# Tuning a minibinder against a Flavobacteriaceae universal stress protein

The target was a universal stress protein from Flavobacteriaceae, or possibly one domain of it, and the binder was a helical miniprotein of 80 residues.

Target sequence: METKKVLIPTDFSVKSLELVRKTIEGSEKGALEIVLLHGVYLSNSITDLLFFSKTRMIKELQTDEFTEAINVLRNKYPIKLDSLHVDLITSKNKAYFMNYVEAARIDEIVVPQKDFLDFKKVKGFNTLPLFGACGIPCTYLDFEGQMEGTEMGKAQFANVFLTGIK

Starting binder: GRQQEIERLRAIMIELFSQMQVVDLMMQIAAKMVARAAREGDRERYAQDVALYMAIAAIFETLATEFKQARGRRRELEAQ

Computed backbone of the complex, before any changes:
């Protein structure tokens, strides 16, 4: 079974994990390895930079609801979802991002509609401008047409996601 | 095994990228400190800030060398 590695942006909302579900269900062949990517601003203090820890920051950004939703996804797609983990990038530099995607062996990038994610709530930067310049195939997902019948807010969306995945 | 070593090298490269990005920002901050000390005519501060910049730059060069070595070894294994 051929495995494909897909980079998917996240703002650590449960809503953002719909990108994962839709990518899994839209894939016809093989298992997926998924990297959930968030962009963080680094401090302008050398002391703070000396003590920067990517692992610690990921743990601080993950809510209990987000963590549980990830576990639900893993349980729902045990064969199709080969791996699912969160990673951070710390710069808007395009050359850095190109080197990152090569090192991580990213095969595909998922791009949501412009306002699907809210990076400001989690003190992050908008990663989407980086995706188009790196030469990796992009898959564009648009939820507005598919979610028109639900008319749900973010809290209602997250609640339905958690209860409805079963 | 060979495939396990390739994946280990990829993880090392990703970690080195993260460290290099942080150290690069430290260099930029130190460079601004050097410029400020020069503008203010603070000779002692200038010498201290140049020494700090050079120490950070040496760390960056070490990380860049380790990255190139990991990338090279990974590519050798992938070519087998």
């Amino acid at each position: 079974m051929e495995t494909k590695k897909v980079l998917i942006p996240t703002d650590f909302s449960v809503k953002s994990l719909e990108l994962v579900r839709k990518t899994i269900e839209g894939s016809e062949k093989g298992a997926l390895e998924i990297v959930l990517l968030h962009g963080v601003y680094l401090s302008n203090s050398i002391t703070d930079l000396l003590f920067f820890s990517k692992t610690r920051m990921i743990k601080e950004l993950q809510t209990d609801e987000f963590t549980e939703a990830i576990n639900v996804l893993r349980n729902k797609y045990p064969i199709k979802l080969d791996s699912l983990h969160v990673d951070l990038i710390t710069s808007k530099n395009k050359a850095y991002f190109m080197n990152y995607v090569e090192a991580a062996r990213i095969d595909e990038i998922v791009v949501p509609q412009k306002d699907f994610l809210d990076f400001k709530k989690v003190k992050g930067f908008n990663t989407l401008p980086l995706f188009g310049a790196c030469g990796i195939p992009c898959t564009y997902l648009d939820f507005e047409g598919q979610m028109e019948g639900t008319e749900m807010g973010k809290a209602q969306f997250a609640n339905v996601f958690l209860t409805g995945i079963k | 095994g060979r495939q396990q070593e390739i994946e280990r090298l990829r993880a090392i490269m990703i970690e080195l990228f993260s460290q290099m990005q942080v150290v690069d920002l430290m260099m930029q901050i130190a460079a601004k400190m050097v410029a400020r000390a020069a503008r203010e005519g603070d000779r002692e501060r200038y010498a201290q800030d140049v020494a700090l910049y050079m120490a950070i730059a040496a760390i960056f060069e070490t990380l860049a060398t380790e990255f190139k070595q990991a990338r090279g070894r990974r590519r050798e294994l992938e070519a087998q």

The site included a largely hydrophobic stretch of the target from L42 to F52, a loop carrying T90 and S91, and a helix running from Y96 to A104, followed by R105. The binder's first helix lay across these, with the second reaching in near target E102.

Every structure and binding effect here was computed, not measured. Each trial was made on, and compared with, the best design so far, called the template. Mutations always refer to the binder.

## Trial 1: I29P

The I29P variant was predicted to be less able to bind the target. Binder I29, in the first helix, had packed against target N44 and I46. The mutant could not be placed reliably, so its contacts are unknown. Proline lacks the backbone NH that a helix uses for hydrogen bonding, and may have distorted this segment.

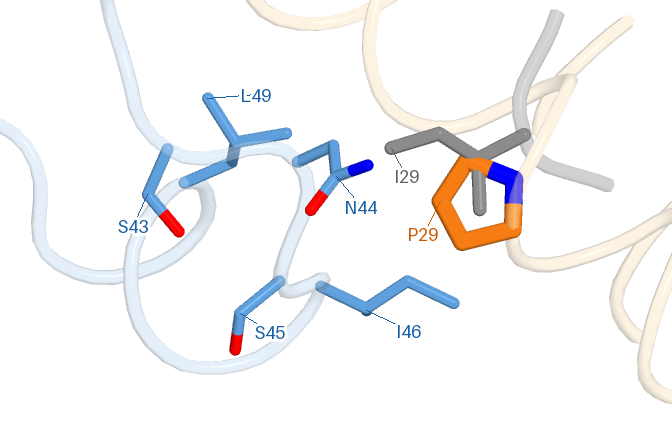
I29P near target N44, S45 and I46, with the old side chain in gray, the new one in orange and target residues in blue. Throughout, dashed lines are the polar contacts of just the one model drawn; the text counts only contacts that most of the models share.

## Trial 2: R74D

Judged against the template, R74D diminished predicted binding. Binder R74, in the second helix, had formed a salt bridge with target E102. No dependable bound structure emerged, but a short acidic side chain could not have kept that bridge and might have repelled the glutamate.

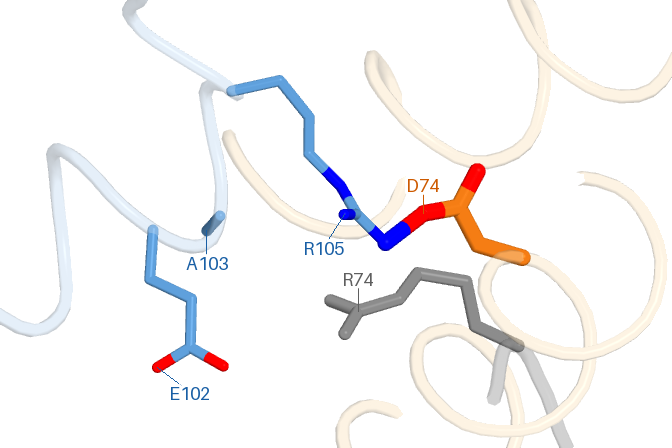
R74D with target E102, A103 and R105.

## Trial 3: R10K

According to the prediction, R10K made the binder far worse at holding the target. From the first helix, R10 had hydrogen-bonded to the backbone of target E102 and A103 and rested against R105, despite their like charges. The mutant's placement was uncertain. Lysine keeps the charge, so the loss suggested a need for arginine's broad guanidinium group, which can reach several carbonyls at once.

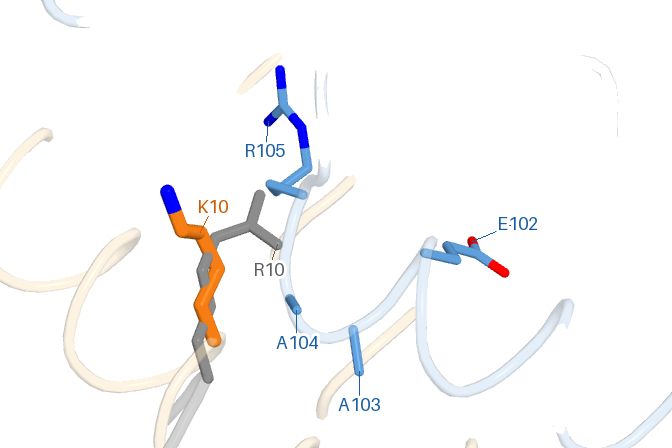
R10K with target E102, A103, A104 and R105.

## Trial 4: L25A+Q28R

Against the template, L25A+Q28R won on predicted affinity. Both positions lay in the first helix. Binder L25 had packed on target L42 and L49, which alanine only grazed, and position 28 made no lasting contact before or after. Binder I29 gained packing on target S45. The smaller side chain may have let the helix settle differently, but the contacts did not clearly explain the gain, and neither mutation was tested alone. The pair became part of the template.

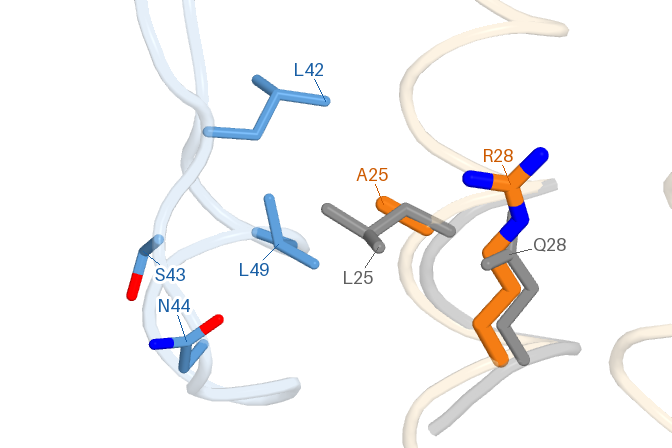
L25A+Q28R with target L42, S43, N44 and L49.

## Trial 5: I14G

The I14G variant was expected to be much less able to bind. Binder I14 had sat against target A103 and A104, and the mutant gave no trustworthy complex. Glycine probably cost both that hydrophobic packing and some stability in the first helix.

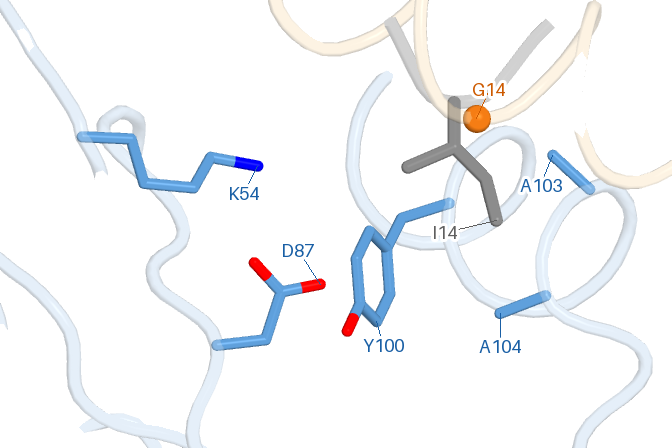
I14G with target Y100, A103 and A104.

## Trial 6: M13D

Compared with the template, M13D improved modelled binding. Binder M13 had simply packed on target A103. Aspartate kept that contact and added a hydrogen bond to target N99, suggesting that a polar group suited this part of the first helix. The gain came even though binder M26 lost its packing on target I46 and binder E78 drew near the like-charged target E102. M13D was carried forward.

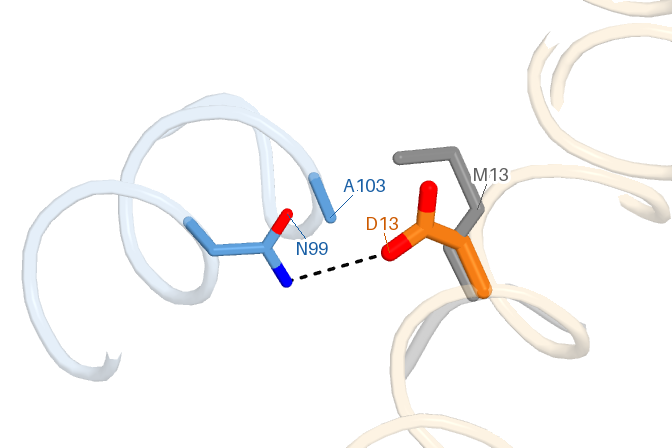
M13D with target N99 and A103.

## Trial 7: R71I

In the prediction, R71I left the binder worse at holding the target. Binder R71 had reached from the second helix to hydrogen-bond with target N99. Isoleucine, shorter and nonpolar, made no lasting contact, so the missing bond was the likely cost.

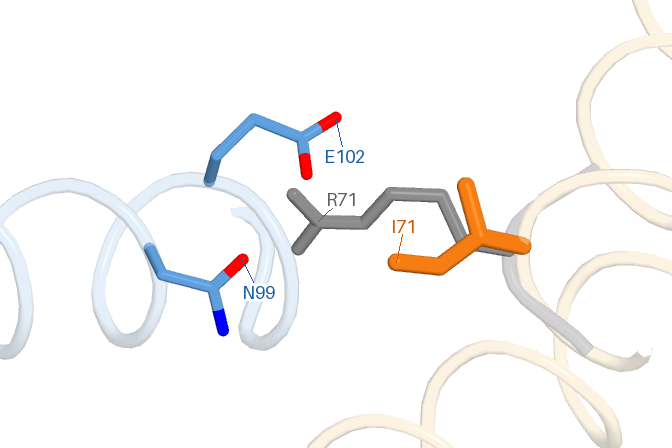
R71I with target N99 and E102.

## Trial 8: R10K

Made on the updated template, R10K lost heavily on predicted affinity. This time the contacts could be read: lysine stayed against target R105 but gave up arginine's backbone bonds to E102 and A103. Binder E7 also lost its salt bridge to R105, and binder I14 left target Y100. New contacts from binder F17 and R71 evidently did not compensate.

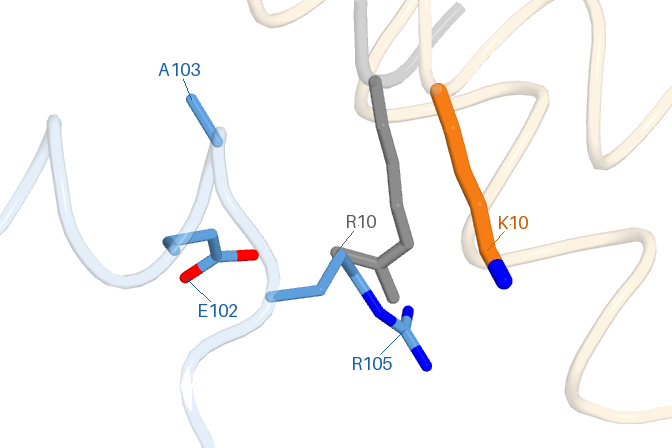
R10K with target E102, A103 and R105.

## Trial 9: R10L

The R10L variant was predicted to bind far less well. Leucine kept the packing on target A103 and R105 and removed the like-charge pairing, but its side chain could not bond to the backbone. Binder E7 again lost R105, although binder E78 picked up a salt bridge there. Taken with lysine, this suggested that neither charge nor packing could replace arginine's hydrogen bonds.

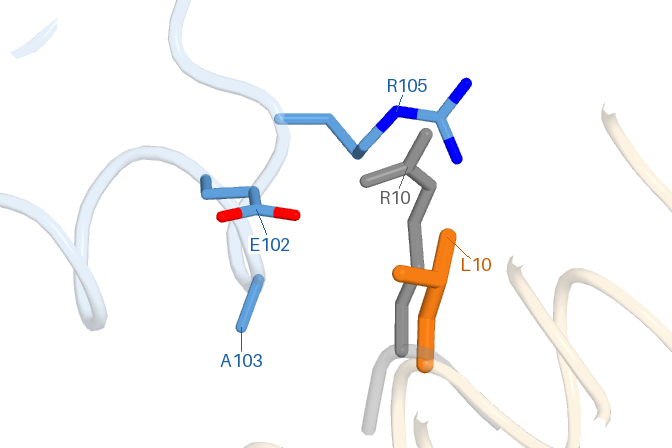
R10L with target E102, A103 and R105.

## Trial 10: M26I+M33W

Judged against the template, M26I+M33W reduced computed binding. In the first helix, I26 kept methionine's packing on target L49 and L50 and added I46, while W33 packed on I46 where methionine had only brushed it. Binder A25 also reached L49. The contacts therefore did not explain the decline, and added hydrophobic contact was no guarantee of a better design.

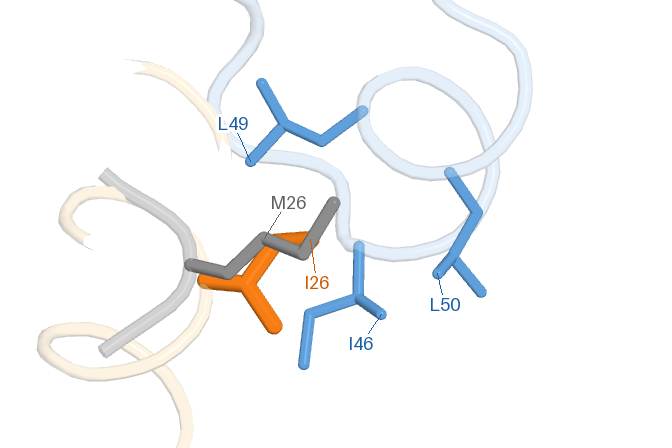
M26I with target I46, L49 and L50.

## Trial 11: R74A

According to the prediction, R74A made the binder much worse at holding the target. Alanine lost the salt bridge to target E102 and only skimmed R105. Binder R10 also lost its backbone bond to E102, and binder E7 its bridge to R105, while binder R71 and E78 found new contacts. Since both alanine and aspartate fared poorly, R74 probably helped hold this polar network in place.

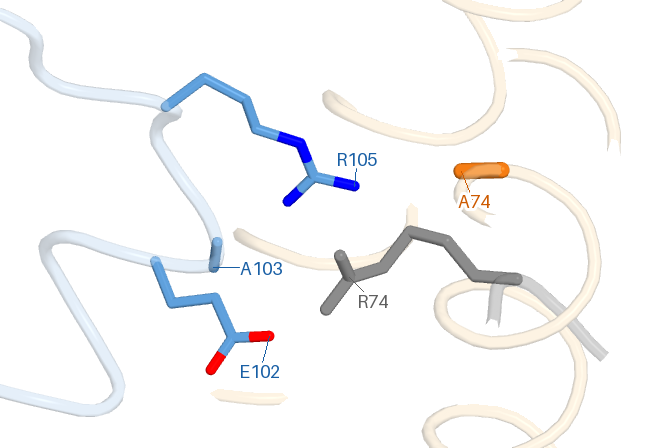
R74A with target E102, A103 and R105.

## Trial 12: D13R+I14V

Against the template, D13R+I14V lost by a wide margin on predicted affinity. Arginine gave up aspartate's hydrogen bond to target N99 and hardly met E102 or A103. Valine kept A103 and A104 but no longer reached Y100, which binder F17 now touched. The E7 bridge to target R105 and the R10 bond to target E102 also went. Extra positive charge near binder R10, reduced packing, or both could have been responsible.

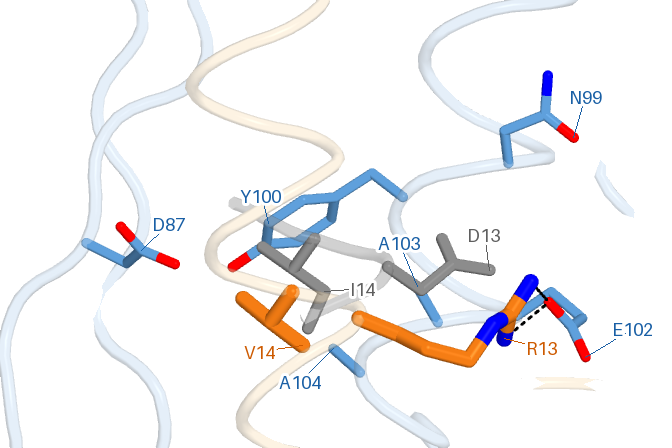
D13R+I14V with target N99, Y100, E102, A103 and A104.

## Trial 13: M26Y+R74W

The M26Y+R74W variant was expected to be far less able to bind, and no reliable complex was obtained. Binder M26 had packed on target L49 and L50, and binder R74 had paired with E102. Tryptophan could not form that salt bridge, which fitted the earlier results at position 74. The tyrosine's share of the loss could not be separated out.

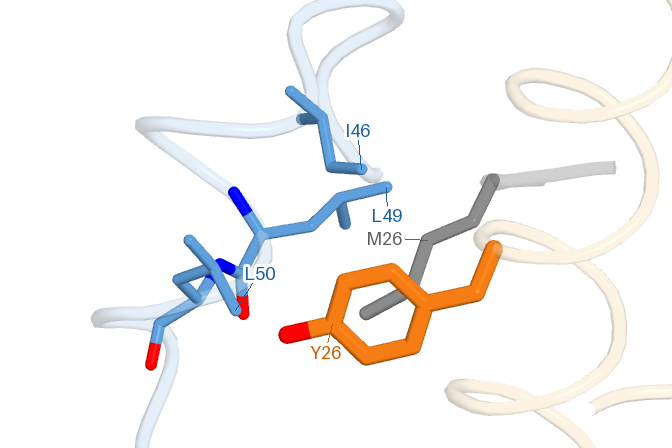
M26Y with target I46, L49 and L50.

## Trial 14: F17N

Compared with the template, F17N greatly improved predicted binding. Binder F17, in the first helix, had packed on target Y96 and N99. Asparagine still touched Y96 and added hydrogen bonds to its backbone and to N99. Binder M20 also gained packing on Y96, and binder Q21 bonded to target T90. A small amide probably satisfied polar groups that the ring could only cover, and may have let neighbouring residues approach. F17N joined the template.

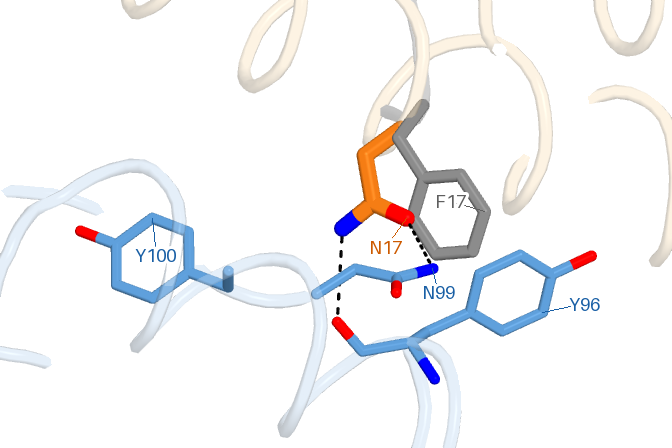
F17N with target Y96, N99 and Y100.

## Trial 15: D13E+A55G

In the prediction, D13E+A55G made the binder better at holding the target. In this template, binder D13 no longer bonded to target N99 and lay near the like-charged E102. Glutamate kept the packing on A103 without that close approach, while binder N17 gained packing on N99 and binder R74 on E102. Position 55, in the second helix, had no lasting contact either way. Reduced repulsion was a plausible cause, though the mutations were not separated. Both were kept.

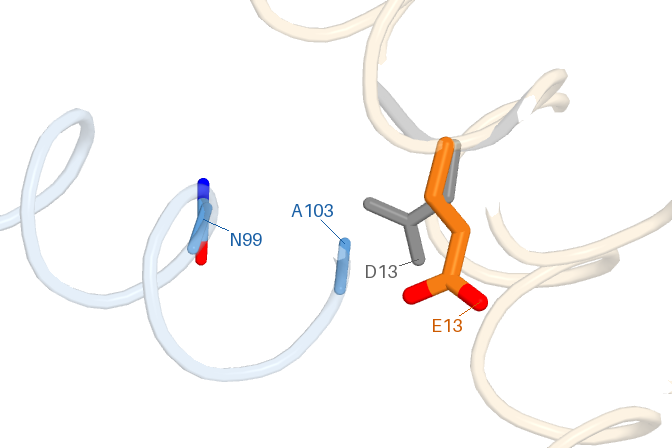
D13E with target N99 and A103.

## Trial 16: E13Q+R75Q

Against the template, E13Q+R75Q roughly tied on predicted affinity. Binder Q13 stayed on target A103 and added a hydrogen bond to E102, whereas Q75, in the second helix, gave up arginine's salt bridge to E102. Binder R71 lost its bond to N99, and R74 its packing on E102. The gains and losses may have cancelled, and the template stayed unchanged.

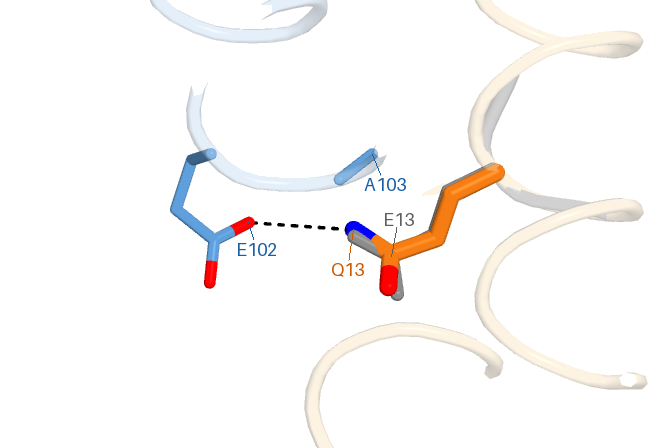
E13Q with target E102 and A103.

## The final design

The best design came from trial 15 and carried M13E+F17N+L25A+Q28R+A55G relative to the start. It was predicted to bind far better than the starting binder, with a confidently modelled interface.

Final binder: GRQQEIERLRAIEIELNSQMQVVDAMMRIAAKMVARAAREGDRERYAQDVALYMGIAAIFETLATEFKQARGRRRELEAQ

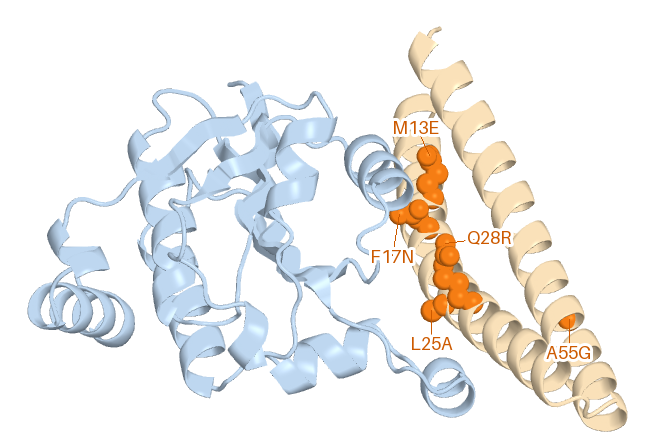
The whole final complex, with the target in pale blue, the binder in pale orange and side chains that differ from the start as orange spheres.

## What this target wants

The predictions favored arginine at binder position 10, bonding to the backbone of target E102 and A103, at 74, pairing with E102, and at 71, reaching N99. Binder E7 paired with target R105, a bridge lost in several of the poorest variants. Position 17 did much better with asparagine than phenylalanine against Y96 and N99, and position 13 suited an acidic or amide side chain.

Hydrophobic support came from binder I14 on target Y100, A103 and A104, and from V22, M26 and I29 along the L42 to F52 stretch. Alanine was acceptable at 25, at least alongside R28.

The predictions argued against replacing the arginines at 10, 71 and 74, even with lysine at 10, and against glycine at 14 or proline at 29. Arginine at 13, valine at 14 and ring-bearing or branched replacements at 26 and 33 also deserve caution, though they were only tried in pairs.